Student: The target is a flavin reductase from Propionibacteriaceae: MTIHDEHPFATPEPDRDPLRRLRGRLAAPVTVWTTGSGAGREGWTVSSMLIADGAAPGASGRPAEVLGLLDEESELVDALRRTGTVSVNLLPAGQEPLAEAFARTMPAPGGPFRMGEWRDTEWGPRLAGVPWLGARVIGEPTYAGWALLVRAAIEQLDVAGAEPAIHLRGQYLDPSVLSKP

The starting antibody Fv is: VH: QVHLVQSGSELKKPGASVKVSCKASGYAFTWGSIKWVRQAPGQGLEWMGWIGIGPGMPAYAQGFTGRFVFSLDTSVDTAFLEISSLKTEDTGIYYCATKGTVERGGKSYYTSGLTVWGRGTLVTVSS VL: QSVLTQPPSASGTPGQSVNISCSGSSSNIGVNNVYWYQQLPGTAPKLLIYRDNERPSGVPDRFSGSKSDTSASLAISGLRSEDEADYYCATRDSSLKARLFGGGTKLTVL

Predicted structure:
Amino acid sequence: MTIHDEHPFATPEPDRDPLRRLRGRLAAPVTVWTTGSGAGREGWTVSSMLIADGAAPGASGRPAEVLGLLDEESELVDALRRTGTVSVNLLPAGQEPLAEAFARTMPAPGGPFRMGEWRDTEWGPRLAGVPWLGARVIGEPTYAGWALLVRAAIEQLDVAGAEPAIHLRGQYLDPSVLSKP
Amino acid sequence: QVHLVQSGSELKKPGASVKVSCKASGYAFTWGSIKWVRQAPGQGLEWMGWIGIGPGMPAYAQGFTGRFVFSLDTSVDTAFLEISSLKTEDTGIYYCATKGTVERGGKSYYTSGLTVWGRGTLVTVSS
Amino acid sequence: QSVLTQPPSASGTPGQSVNISCSGSSSNIGVNNVYWYQQLPGTAPKLLIYRDNERPSGVPDRFSGSKSDTSASLAISGLRSEDEADYYCATRDSSLKARLFGGGTKLTVL
């Protein structure tokens, strides 16, 4: 799968663009960000994101944050303008079709939410069996290049589930194959 | 109630410049984007590009990367389209538009569809 | 030539049904939502169909959208003289990272 958060009117340039080539060499998470509920659900695959440490959910102090670069032309951003909340779902290896459906690079008859098992939460749909967090958008988005930078305070999380995949050089890698103590 | 109010018709000669305005009213002009669409006489809609509200960068469709410039003045909630070195083939109606909401079953949904349009600005370029 | 191909014209008589096709590819219609716009003479376009087949409140139910594979269709049943307009399909192209409009279809109601 190719996960892109590039400029919507980027020249149809081949892989000779140095910036795109450099970004392809950065290992990236494979995530689906979701918001809304029922018929108003929206979701999009996001690979440009960070988690900033902070206070645990419910604790006093500055909350931990998730930051993401979202495509201004995505329906996810449209939905976030009203909901103000987001779920972040970390996809394991073997979920490439789901990740590509939400990236709009693979067809999903009936919509991408028909793939996988989803449960509505107050932050947005949560995918069964994967690590997840729910967060609340902080302030207004700002532009970083052509992307919208969204910051959200983490309100709940669950680290249980299948080991998340890594996207590198256009491939999905399964880090669970690495030896760990 | 959100409205996009466009400036009036322009009659220009080849080689001149024109600047079309698109003023947003009825909501805060804080973030989002203004889309630009051209329609030559008797022709279809042509996607020109968009500009992000705030310090956003303009993005131009192929074919509109030269003489066409999108800009903003957020102090007056206004987007602008400037066309330089006008040619007779630039004659047409220029629309600004934005994404917004649709109502369905009593609920409001945001969509990538262009739900808010200006009335269009006719630019006529003739010698 | 438009990447999204529509017939340049369509016609019908009051009460008939008409279909307006929109042909695209696996990089646009095949993977992205399709929108339809109605443009009455001398006016700005109006959103008619969103998300392939959904109608905003206020759009009559005789307008319907559908999509199969890389093609979309706008169906108008029970034609009325007020339906005489230009109709445009629209979608995003994931390869070009750009919005697209179809070439438009001029509907005449005789």

Tutor: All structures and changes in binding here are predictions, not measurements.

Student: Numbering each chain sequentially, what does heavy-chain M57R do?

Tutor: Met57, in CDR-H2, rests against target Gly145 and Trp146. The mutant ranks better and becomes the current lead. Arg57 keeps the Trp146 contact and the pose shifts: heavy-chain Ser33 moves its hydrogen bond from target Glu72 to Glu73, and heavy-chain Ser112 meets target Glu75. Positive charge may suit this acidic site, though Arg57 forms no salt bridge.

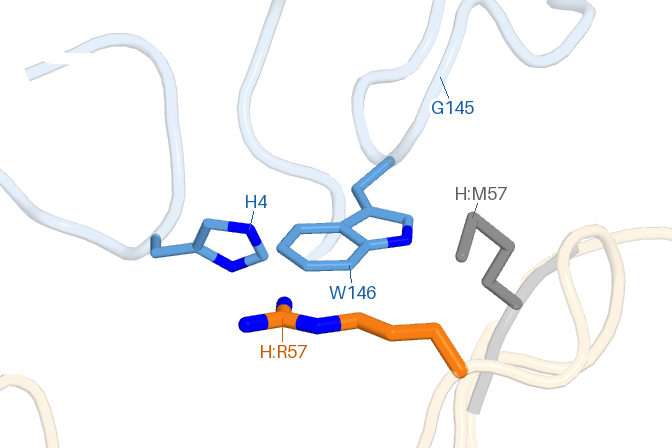
Heavy-chain M57R, with the old side chain gray, the new one orange, and target His4, Gly145 and Trp146 blue. Throughout, dashed lines are the polar contacts of just the one model drawn; the text goes by what most predictions agree on, which may be fewer bonds.

Student: What about heavy-chain E103T?

Tutor: Glu103, in CDR-H3, has no stable contact with the target. This mutant ranks about the same, so the lead stands. The pose moves, but threonine finds no partner either.

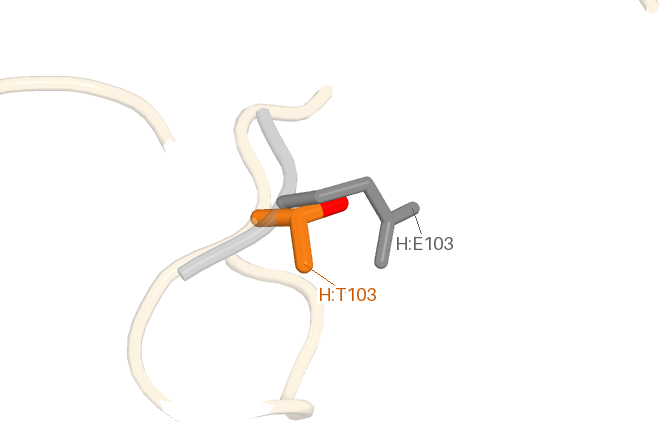
Heavy-chain E103T, with no target residue near enough to draw.

Student: And heavy-chain S108I, in the same loop?

Tutor: Ser108 only grazes target Arg82. Predicted binding is essentially unchanged, and serine stays. The larger isoleucine makes the same glancing contact.

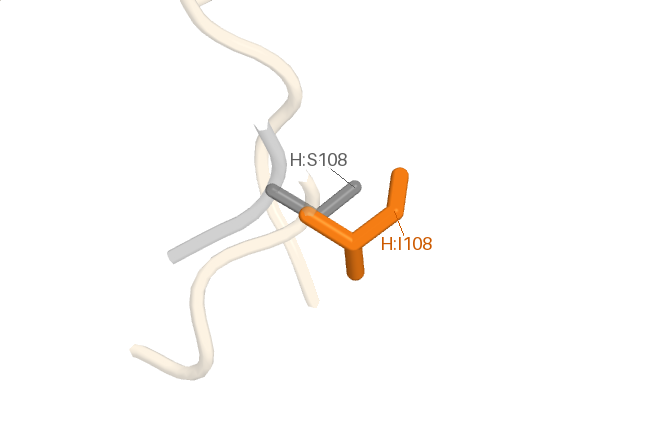
Heavy-chain S108I, with no target residue in drawing range.

Student: How does light-chain R92F fare?

Tutor: Arg92, in CDR-L3, pairs with target Asp71 in the starting model but has no steady partner in the current lead. The swap ranks worse and is dropped. Phe92 leans on target His4, the pose shifts, and heavy-chain Ser112 gains a hydrogen bond to the backbone of target Glu73. These gains may not offset losing a positive charge near acidic residues.

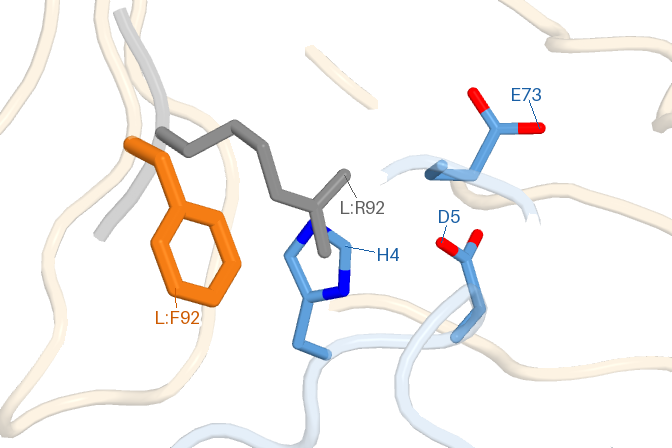
Light-chain R92F with target His4, Asp5 and Glu73.

Student: What happens with light-chain V31E?

Tutor: Val31, in CDR-L1, nestles against Arg104, Met106 and Pro107 in a target loop. The mutant is predicted to bind far more weakly, so valine stays. No reliable pose emerges, leaving its contacts unknown. Plausibly, a charged carboxylate is a poor match for nonpolar methionine and proline, even with an arginine nearby.

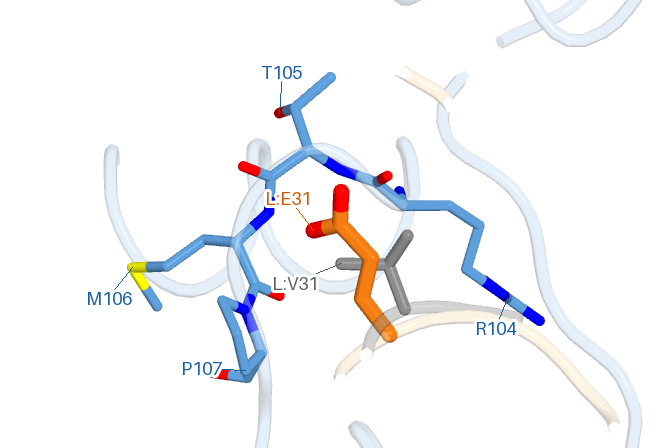
Light-chain V31E laid onto the earlier design's pose, with target Arg104, Thr105, Met106 and Pro107.

Student: And light-chain R51I?

Tutor: Arg51, in CDR-L2, forms a salt bridge with target Glu42 and a hydrogen bond to the backbone of target Ala39. This swap ranks far lower and is discarded. Isoleucine holds no steady contact, and the pose shifts. Light-chain Lys97 no longer sits close to the like-charged target Arg20, but losing arginine's polar bonds probably outweighs that relief.

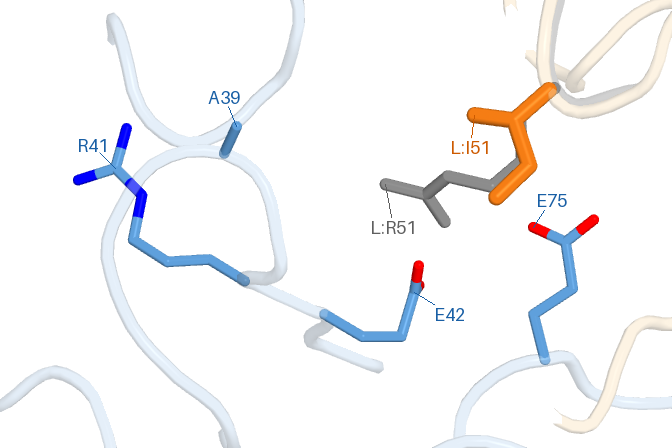
Light-chain R51I with target Ala39, Arg41, Glu42 and Glu75.

Student: What does light-chain S26W do?

Tutor: Ser26, in CDR-L1, brushes target Pro107. The mutant ranks about level with the current lead, which is retained. Tryptophan does settle against the proline, but this contact may be too peripheral to matter.

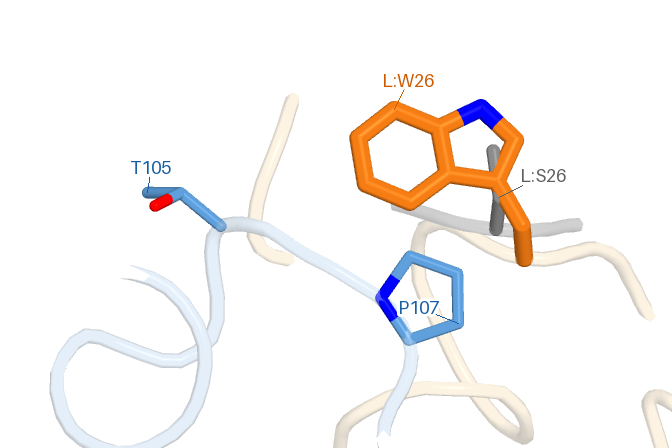
Light-chain S26W with target Thr105 and Pro107.

Student: How about light-chain K97W?

Tutor: Lys97, in CDR-L3, lies near target Arg20, another positive charge. The swap is predicted to weaken binding greatly, so lysine remains. Trp97 lies against target His4, and light-chain Arg92 gains a hydrogen bond to the backbone of target Glu73. These contacts look helpful and don't explain the loss.

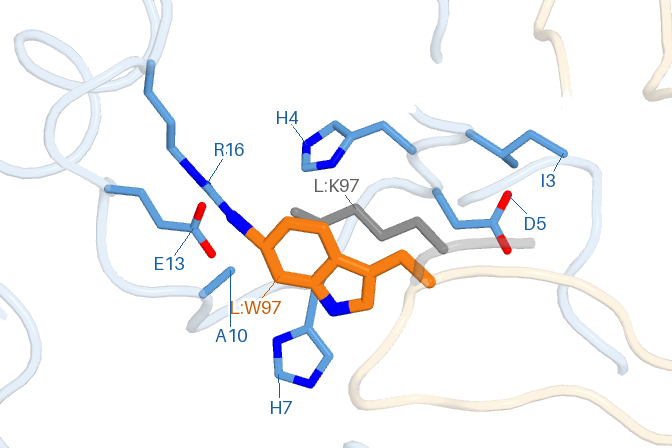
Light-chain K97W with nearby target residues, including Ile3, His4, Asp5 and His7.

Student: And heavy-chain G52Q?

Tutor: Gly52, in CDR-H2, scarcely reaches target Glu72. This mutant is predicted to bind far more tightly and becomes the current lead, with Arg57 retained. Gln52 lies along Glu72 and hydrogen-bonds both to it and to the backbone of target Trp146. Glutamine probably fills space that glycine leaves empty, with an amide able to link these separate target loops.

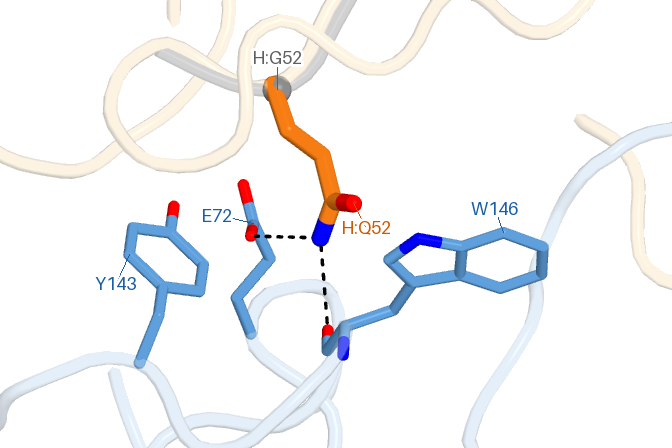
Heavy-chain G52Q with target Glu72, Tyr143 and Trp146.

Student: What comes of light-chain D52N?

Tutor: Asp52, in CDR-L2, makes no lasting target contact. The ranking hardly moves, and the swap is left out. Asparagine is equally unengaged, suggesting that this charge matters little.

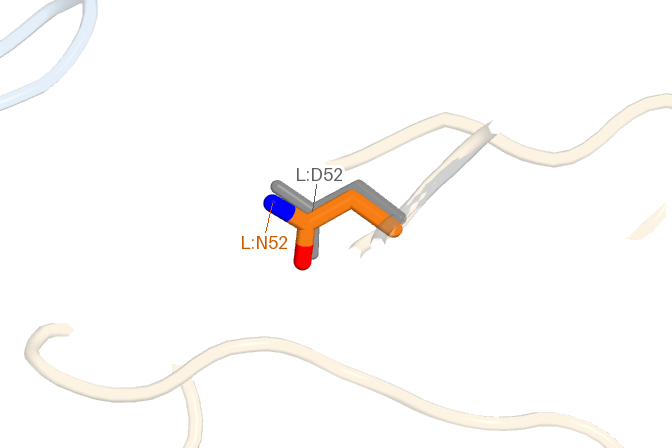
Light-chain D52N, with no target residue close enough to show.

Student: What about heavy-chain I53F?

Tutor: Ile53, in CDR-H2, lightly touches target Tyr143. The mutant ranks much the same, so isoleucine stays. Phenylalanine also just skims Tyr143, and a new contact between heavy-chain Trp31 and target Glu72 brings no evident benefit.

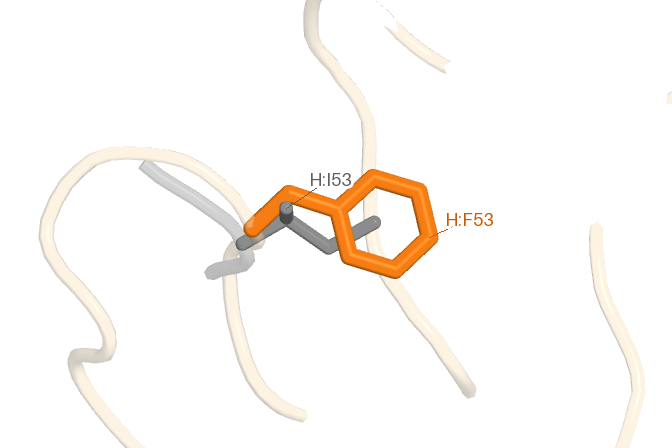
Heavy-chain I53F, with no target residue near enough to appear.

Student: How does heavy-chain T111K do?

Tutor: Thr111, in CDR-H3, has only marginal contact with target Asp78. The swap is predicted to weaken binding and isn't kept. Lysine finds no stable partner, and the pose shifts. Heavy-chain Lys99 now presses on target Asp78 and light-chain Val31 on target Thr105, but heavy-chain Trp50 loses its packing against target Glu72, and heavy-chain Ser112 loses a hydrogen bond to Asp78. The longer side chain seems to disturb its neighbors without placing its charge usefully.

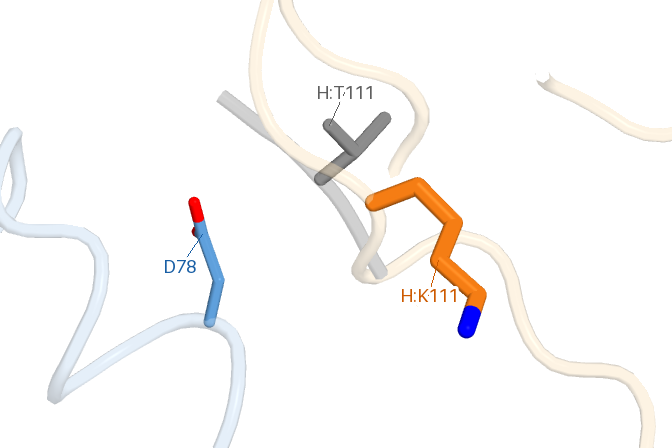
Heavy-chain T111K with target Asp78.

Student: And light-chain R92Y?

Tutor: In the current lead, Arg92 makes a salt bridge with target Asp71. The mutant ranks lower, so arginine stays. Tyrosine has no steady contact, although light-chain Arg99 now meets target Ile3. As with phenylalanine, a neutral ring seems a poor substitute for positive charge beside this acidic loop.

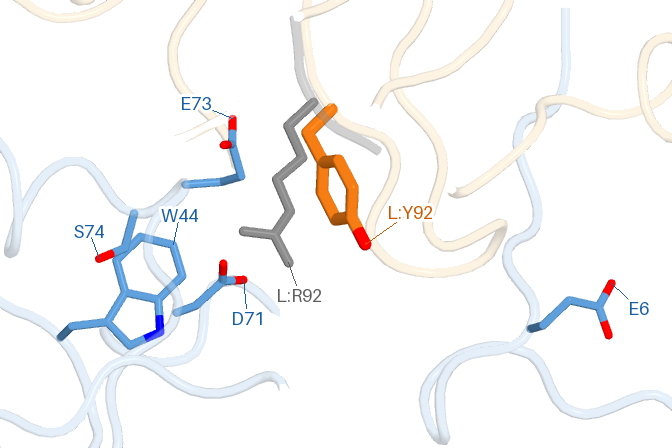
Light-chain R92Y with target Glu6, Trp44, Asp71, Glu73 and Ser74.

Student: What does heavy-chain A59I change?

Tutor: Ala59, in CDR-H2, has no persistent target contact. Predicted binding is about the same, and the lead is unchanged. Isoleucine gains no partner, while heavy-chain Trp50 loses its contact with target Glu72 at no apparent cost.

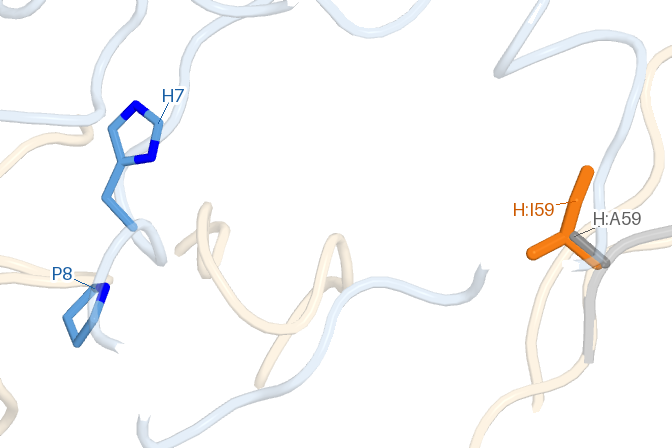
Heavy-chain A59I with target His7 and Pro8.

Student: Which design ranks highest overall?

Tutor: Heavy-chain M57R/G52Q, which ranks far better than the start and has a confidently predicted interface: VH: QVHLVQSGSELKKPGASVKVSCKASGYAFTWGSIKWVRQAPGQGLEWMGWIQIGPGRPAYAQGFTGRFVFSLDTSVDTAFLEISSLKTEDTGIYYCATKGTVERGGKSYYTSGLTVWGRGTLVTVSS VL: QSVLTQPPSASGTPGQSVNISCSGSSSNIGVNNVYWYQQLPGTAPKLLIYRDNERPSGVPDRFSGSKSDTSASLAISGLRSEDEADYYCATRDSSLKARLFGGGTKLTVL

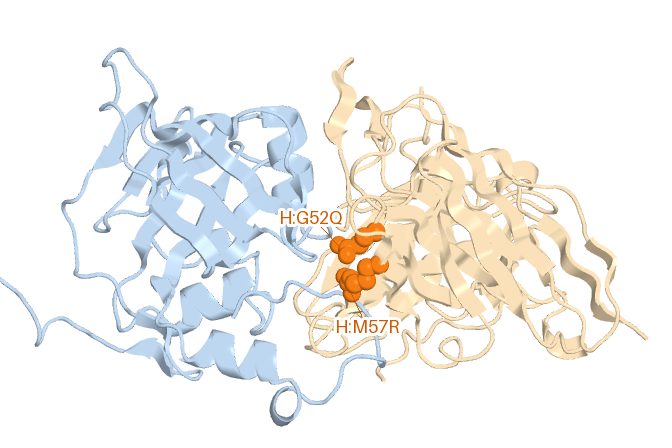
The final complex, with the target pale blue, the binder pale orange, and the heavy-chain M57R/G52Q side chains as orange spheres.

Student: So what does this target want from a binder?

Tutor: The predictions favor well-placed positive charges and hydrogen-bond donors facing its acidic residues. Heavy-chain Gln52 gives the largest gain, linking target Glu72 and Trp146, and arginine is preferred to methionine at heavy-chain 57. Light-chain Arg51 and Arg92 are worth keeping opposite target Glu42 and Asp71, as is the small, nonpolar light-chain Val31 against target Met106 and Pro107.

Other positions support the modelled interface but are untested by swaps. Heavy-chain Lys35 and light-chain Arg99 pair with target Glu73, and heavy-chain Lys99 with target Asp78. Light-chain Asn33 and Tyr35 hydrogen-bond to target Glu75, while heavy-chain Trp31, Trp50 and Tyr110 supply aromatic packing.

In the light chain, the predictions disfavor glutamate at 31, isoleucine at 51, phenylalanine or tyrosine at 92, and tryptophan at 97. Lysine at heavy-chain 111 is also disfavored, so positive charge alone is not enough, and extra hydrophobic bulk at the fringes brings no predicted gain.